Interviewer: The target is CTP synthase from Bifidobacterium adolescentis, the enzyme that makes CTP from UTP, and the chain used here may be only one domain of it. The binder is a minibinder of 92 residues.
Target sequence: MAMDIKDFQRIAKAVGMKPTDRDDMAEIASPDGEDAYVLRLGAVADGSEVDAVWLSLQRGLRREDGREWLTPRTGRVLRCRVWDAKEGWLEPVAGGDAVDRLHGLVDELHGWAEAERTVWIHARSVSRLLDGRVNDLMA
Starting binder sequence: MTEEDKKIYEEQKKRLDKLKKELKEVEDNIEKKPPDEQLKKLIELGEELKKLFSEIMEQPIEFLPLAKEAPEVLIKIYKVFEKVMEKRKREQ

Computed backbone of the complex, before any changes:
């Protein structure tokens, strides 16, 4: 099964991903911040022919001094190949209706990432309230 | 989830459960113990919980159920802190 870069872009839209400035990458991203995440669908291409498609989720991203992504000590980047030109669709999406399965995987990962971000935001808010009360005590 | 991950999860859950138990002990003894002693304990519990939460958030996403519990415990620490502060004011 052959895929060109236009096919990749159509698939990316079909699974709910937004285009980027690159024709070989689409993403769903949270707002920037310590709790940011980026879910990406990317193509490895030679000219217009796609050799492979990968899906990645980066979560718990922090930038210090605005220079680079904080790399979690445990490597919290999920990355997998979902298609290649040799085999076609791969685990975990292989089989009939692979684009619908990819859409389901994208939705699942997006939901997990947003839930994790919400926990982080909530914890920071409560932590600030407690710190304020402790500081008032010490004044 | 690996065997190592399962061991870390159970260890972190035990630490969280211990914090909950110690917090309940503070809450149950608000009227029985000096407020300054209780406030010191609550500050220690809060710091320990913040450290634990940071460690949980460094783990794989399968730890999310545990991560969700931590903010709720922190809210309870804040509420108990307020109760002890009100007692402290009454006794001045």
């Amino acid at each position: 099964m052959a895929m060109d870069i236009k096919d990749f872009q159509r698939i990316a839209k079909a699974v709910g991903m937004k285009p980027t400035d690159r024709d070989d990458m689409a993403e769903i991203a949270s707002p920037d911040g310590e709790d940011a995440y980026v879910l990406r669908l990317g193509a490895v291409a030679d000219g217009s022919e796609v050799d492979a498609v990968w899906l990645s989720l980066q979560r718990g991203l922090r930038r210090e001094d605005g220079r680079e992504w904080l790399t979690p000590r445990t490597g919290r980047v999920l990355r997998c190949r979902v298609w290649d030109a040799k085999e076609g669709w791969l685990e975990p999406v292989a089989g009939g209706d692979a684009v619908d399965r990819l859409h389901g995987l994208v939705d699942e990962l997006h939901g997990w990432a947003e839930a994790e971000r919400t926990v982080w935001i909530h914890a920071r808010s409560v932590s600030r309230l407690l710190d304020g009360r402790v500081n008032d005590l010490m004044a | 989830m690996t065997e190592e991950d399962k061991k870390i999860y159970e260890e972190q859950k035990k630490r969280l459960d211990k914090l909950k138990k110690e917090l309940k002990e503070v809450e149950d003894n608000i009227e029985k113990k000096p407020p300054d002693e209780q406030l010191k304990k609550l500050i220690e519990l809060g710091e320990e919980l913040k450290k634990l939460f940071s460690e949980i958030m460094e783990q794989p996403i399968e730890f999310l159920p545990l991560a969700k519990e931590a903010p709720e415990v922190l809210i309870k620490i804040y509420k108990v802190f307020e109760k002890v502060m009100e007692k402290r004011k009454r006794e001045q």
Where on the target does the binder sit?

Designer: Mostly on a helical surface running from W112 to M138 of the target, with a loop at R73 to R76 on the edge. That surface mixes greasy residues, such as V119, W120, A123, V126, L130 and L137, with charged ones: E116, D131 and R133. The binder faces it with its second and third helices. All of this is computed: the structures come from a prediction model, and its interface score, not an assay, decides whether a mutation counts as better or worse.

Interviewer: Step 1 is F53Y, on helix 2 of the binder. What does F53 do beforehand?

Designer: It sits against V119, W120 and A123 of the target, a largely greasy patch. The mutation is predicted to be deleterious, so the starting design remains the current lead. The model doesn't settle on a position for Y53, so there are no new contacts to read. A likely reason is that tyrosine brings a polar hydroxyl to a patch that suits a plain aromatic ring.

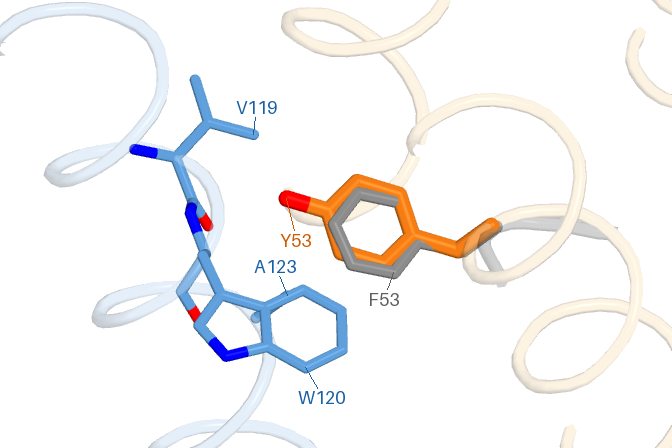
F53Y on the binder, with the old side chain in gray, the new one in orange and target residues V119, W120 and A123 in blue; the variant is laid onto the earlier pose. The close-ups each come from a single predicted structure, whose polar contacts are dashed; the text goes by what most predictions agree on, which may be fewer bonds.

Interviewer: Step 2 is K68Y, on helix 3. What is the lysine touching?

Designer: The target's V119, through the greasy part of its side chain. Predicted affinity is about unchanged, and K68 stays. Y68 still lies against V119 and reaches A115 as well. Perhaps the extra contact of the larger ring merely offsets what the lysine was giving.

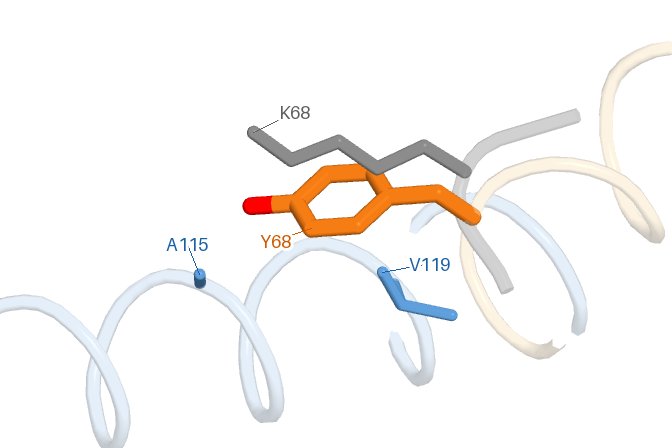
K68Y on the binder, beside target residues A115 and V119.

Interviewer: Step 3 is E82Q, further along helix 3. That removes a charge. Does the charge have a partner?

Designer: Yes, E82 forms a salt bridge with R133 of the target and rests against it. With glutamine there, predicted binding is reduced, and the current lead keeps E82. Q82 has no clearly predicted placement. Glutamine is nearly the same size but neutral, so the lost attraction to R133 may contribute.

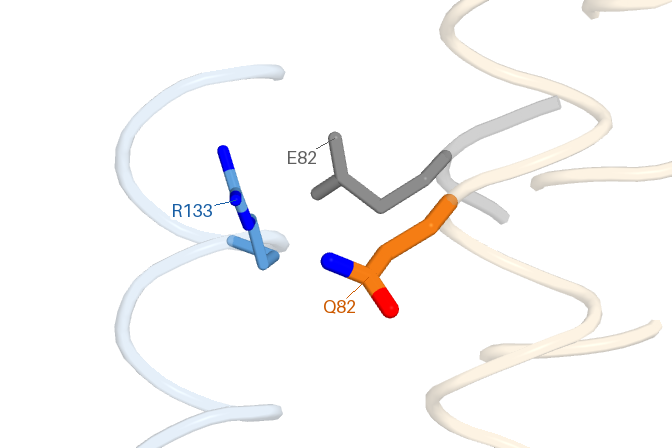
E82Q on the binder, facing target residue R133.

Interviewer: Step 4 is K50Q, on helix 2, also a charged residue made neutral. What does K50 hold on to?

Designer: It makes a salt bridge with the target's D131 and touches S127. The mutation is predicted to be strongly deleterious, a large drop, and it is not kept. Once more the glutamine isn't placed with confidence. The probable cause is the loss of a positive charge opposite D131, which a neutral amide can't replace.

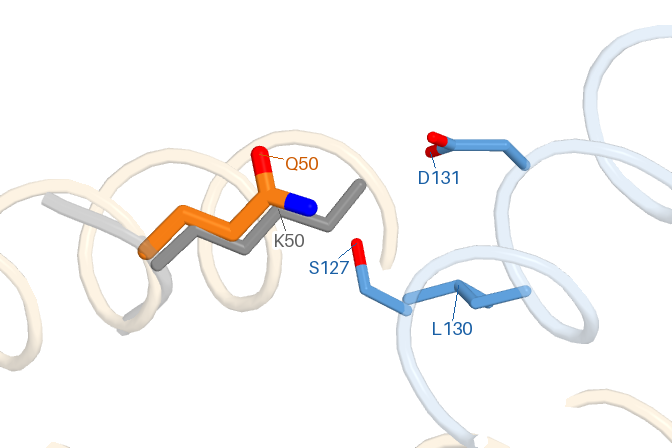
K50Q on the binder, near target residues S127, L130 and D131, with the variant laid onto the earlier pose.

Interviewer: Step 5 is I75E, on helix 3, a greasy residue swapped for a charged one. What surrounds it?

Designer: I75 lies against H122 and V126 of the target. The swap is predicted to be beneficial, and I75E is carried forward into the current lead. E75 hydrogen-bonds to H122 while still touching V126. Histidine is polar, so a side chain that can bond to it probably suits this spot better than isoleucine does.

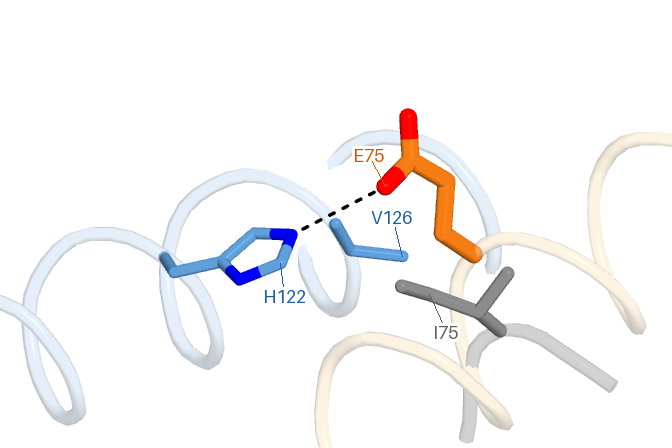
I75E on the binder, with target residues H122 and V126.

Interviewer: Step 6 returns to position 82 with E82V, now on the lead that carries I75E. What is at stake?

Designer: The same contact and salt bridge with the target's R133. This time the effect is predicted to be neutral, and E82 stays. V82 makes only marginal contact with R133, so the salt bridge goes without a visible penalty. Losing the charge therefore can't by itself account for the glutamine result, and the contacts don't explain the difference.

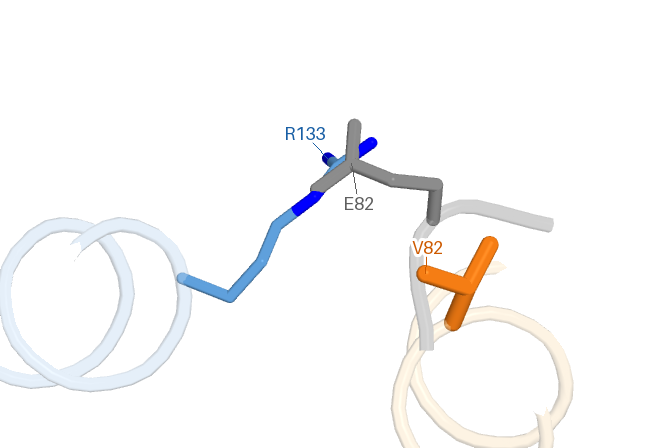
E82V on the binder, facing target residue R133.

Interviewer: Step 7 is P71V, on helix 3. What does the proline do there?

Designer: It rests on H122 and A123 of the target. With valine, predicted affinity increases, and P71V joins I75E in the current lead. V71 keeps both contacts, while L64 of the binder gains one with the target's V119. Valine lacks proline's rigid ring and can join a helix's hydrogen bonding, so the helix may settle better against the target.

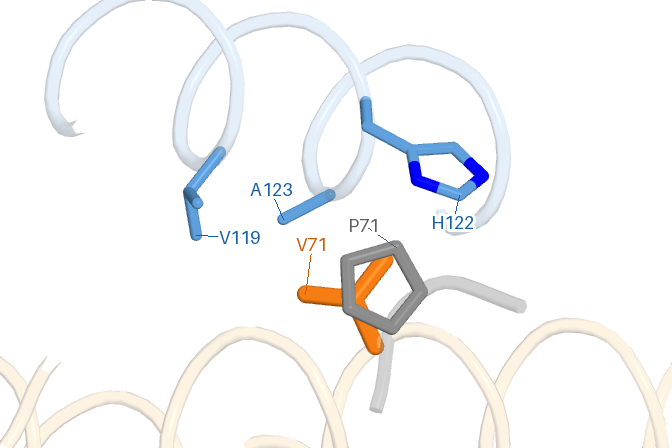
P71V on the binder, near target residues V119, H122 and A123.

Interviewer: Step 8 is I56Q, near the end of helix 2. Does I56 meet the target?

Designer: Not in any steady way. The mutation is predicted to be neutral, and I56 is retained. Q56 doesn't find a steady contact either, which fits a position that contributes little directly to the interface.

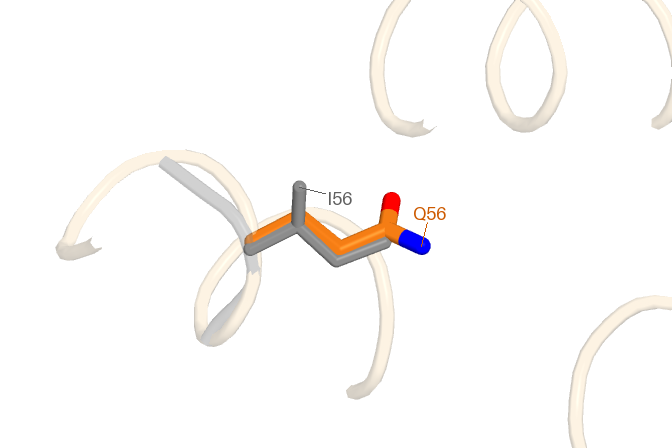
I56Q on the binder, with no target residue close enough to be drawn.

Interviewer: Step 9 is P60E, in the loop between helices 2 and 3. Is there anything nearby?

Designer: P60 has no steady contact of its own, though the target's R76 is in the neighborhood. Predicted binding is unchanged, and the lead keeps P60. Even so, E60 does form a salt bridge with R76. One possibility is that this pairing is too exposed to water to add much.

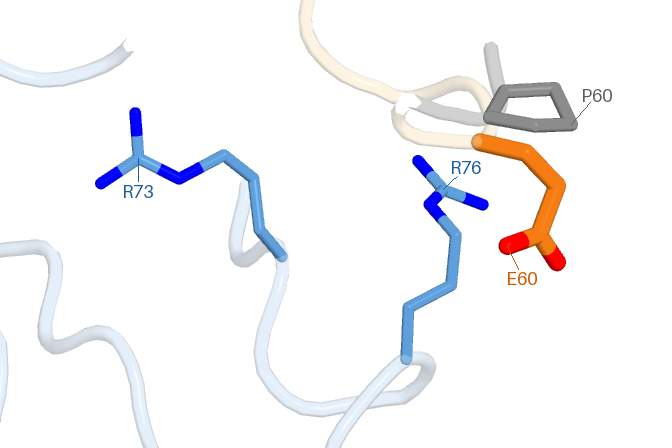
P60E on the binder, with target residues R73 and R76.

Interviewer: Step 10 is A67P, in the body of helix 3. How much does the alanine contribute?

Designer: Very little directly, just a marginal contact with V119 of the target. Yet predicted affinity decreases sharply, and the mutation is dropped. P67 has the same faint contact, but its neighbors shift: M57 loses V119, and L64 loses both A115 and V119, while V71 gains V119 and L74 gains A123. Proline can't donate the usual backbone hydrogen bond in a helix, so it probably disturbs the helix that carries these side chains.

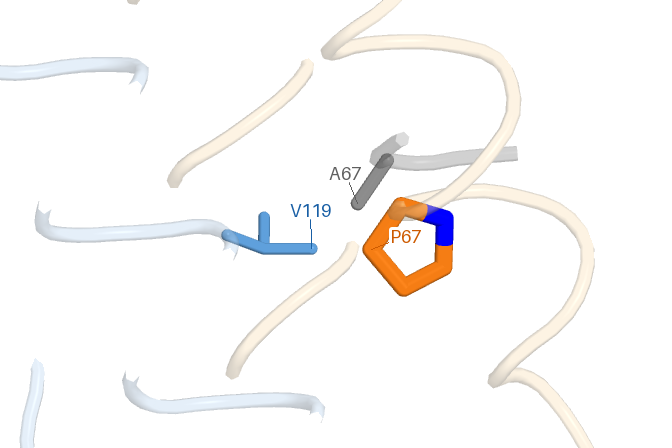
A67P on the binder, near target residue V119.

Interviewer: Step 11 is I61H, at the start of helix 3. What does I61 touch in the current lead?

Designer: W112 and E116 of the target. The mutation is predicted to be beneficial, so the lead now carries I75E, P71V and I61H. H61 stays against W112 and hydrogen-bonds to E116, though M57 gives up its contact with V119. Histidine plausibly suits this pair because it offers both an aromatic ring and a polar group.

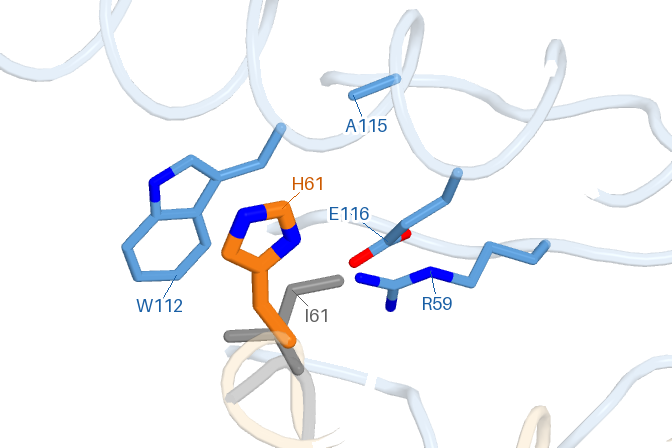
I61H on the binder, around target residues R59, W112, A115 and E116.

Interviewer: Step 12 is E82M, a third replacement at position 82. Is E82 still paired with R133?

Designer: It is, with both the contact and the salt bridge in place. Methionine comes out about level, a neutral prediction, and E82 stays in the lead. M82 still lies against R133. Its long, greasy side chain may make up in contact for what it loses in charge.

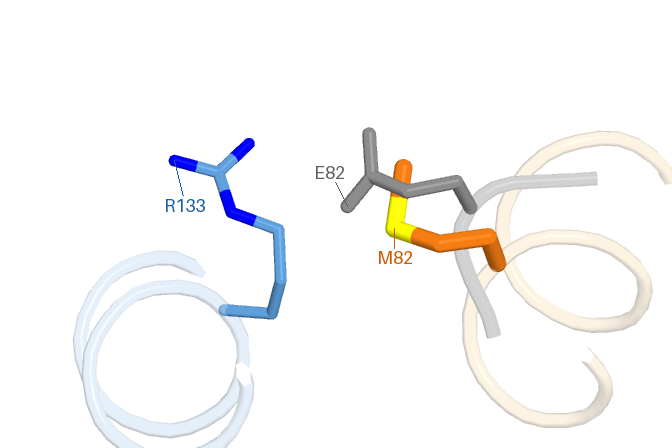
E82M on the binder, facing target residue R133.

Interviewer: Step 13 is R88N, near the end of helix 3. What does the arginine reach?

Designer: L137 of the target, in the current lead. Shortening it to asparagine leaves predicted affinity about the same, and R88 is kept. N88 has no steady contact, while K50 picks up one with the target's S127. The contact at L137 seems to be worth little, perhaps because it lies at the edge of the interface.

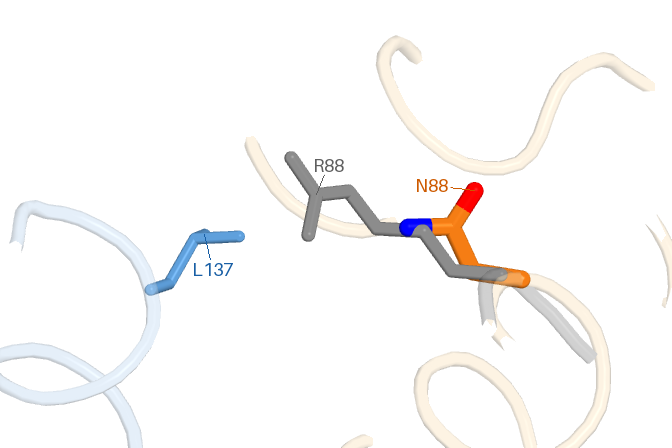
R88N on the binder, near target residue L137.

Interviewer: Step 14 is F53L. The position is familiar, but this side chain is greasy. What does F53 touch now?

Designer: Still V119, W120 and A123 of the target. Leucine is predicted to be deleterious here, and the lead keeps F53. L53 has only a slight contact with A123, although E75 gains one with H122. Leucine is greasy but smaller and not aromatic, so it likely fills the patch less well.

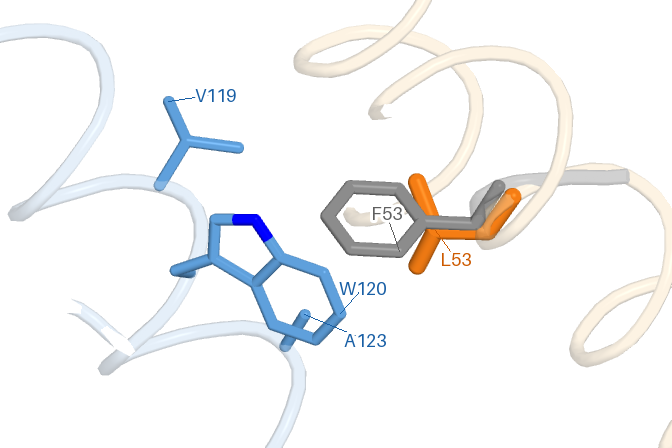
F53L on the binder, against target residues V119, W120 and A123.

Interviewer: Step 15 is H61N, which changes the histidine brought in by I61H. What does H61 have to lose?

Designer: Its contact with W112 and its hydrogen bond to E116, both on the target. Predicted binding is reduced, and H61 remains. N61 still touches W112 but no longer bonds to E116, while M57 regains V119. Asparagine is polar yet smaller and without a ring, so polarity alone doesn't seem to be enough.

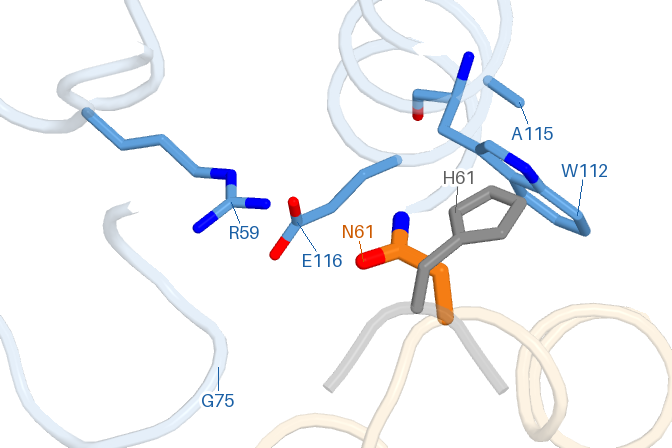
H61N on the binder, around target residues R59, G75, W112, A115 and E116.

Interviewer: Step 16 is E58D, at the end of helix 2. The charge stays and the side chain shortens. What is E58 doing?

Designer: It lies against R73 in the target's loop. The change is predicted to be neutral, and E58 stays. D58 makes only faint contact with R73 and R76. Keeping the negative charge near those arginines may be enough, whatever the length.

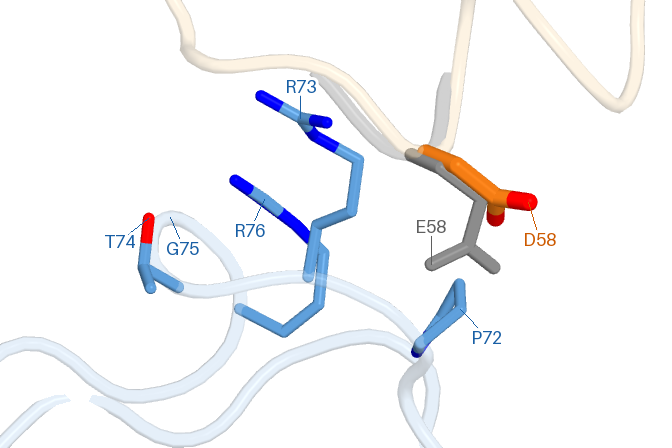
E58D on the binder, beside target residues P72, R73, T74, G75 and R76.

Interviewer: Which design stands at the end?

Designer: The lead from step 11, the starting design plus I75E, P71V and I61H. Its predicted improvement over the start is large, and its interface is modelled with confidence.
Final binder sequence: MTEEDKKIYEEQKKRLDKLKKELKEVEDNIEKKPPDEQLKKLIELGEELKKLFSEIMEQPHEFLPLAKEAVEVLEKIYKVFEKVMEKRKREQ

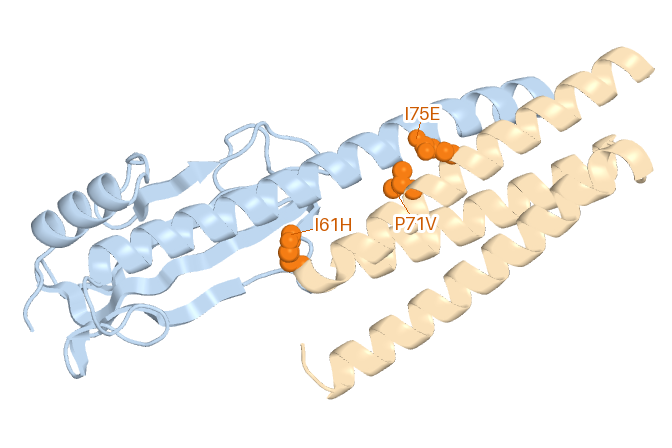
The whole final complex, with the target in pale blue, the binder in pale orange and the side chains that differ from the start as orange spheres.

Interviewer: What does this target want from a binder?

Designer: The predictions favor a greasy core with well-matched polar contacts around it. At position 53, facing V119, W120 and A123, they favor phenylalanine over both tyrosine and leucine. At position 50 they favor a positive charge opposite D131, judging by the one replacement tried. Position 61 does best with histidine, next to W112 and E116, and position 75 prefers glutamate to isoleucine beside H122.

Interviewer: And what is best avoided?

Designer: Proline within helix 3: removing it at position 71 is predicted to help, and adding it at 67 to hurt badly. Position 82 is less clear, since glutamate, valine and methionine come out about level while glutamine does worse. Positions 56, 58, 60, 68 and 88 tolerate the single change tried at each, so new contacts there don't guarantee a gain. Much of the greasy contact comes from L39, I43, M57, L64, L74, Y78, F81 and M85, none of which is varied here, so their importance is inferred from the model alone.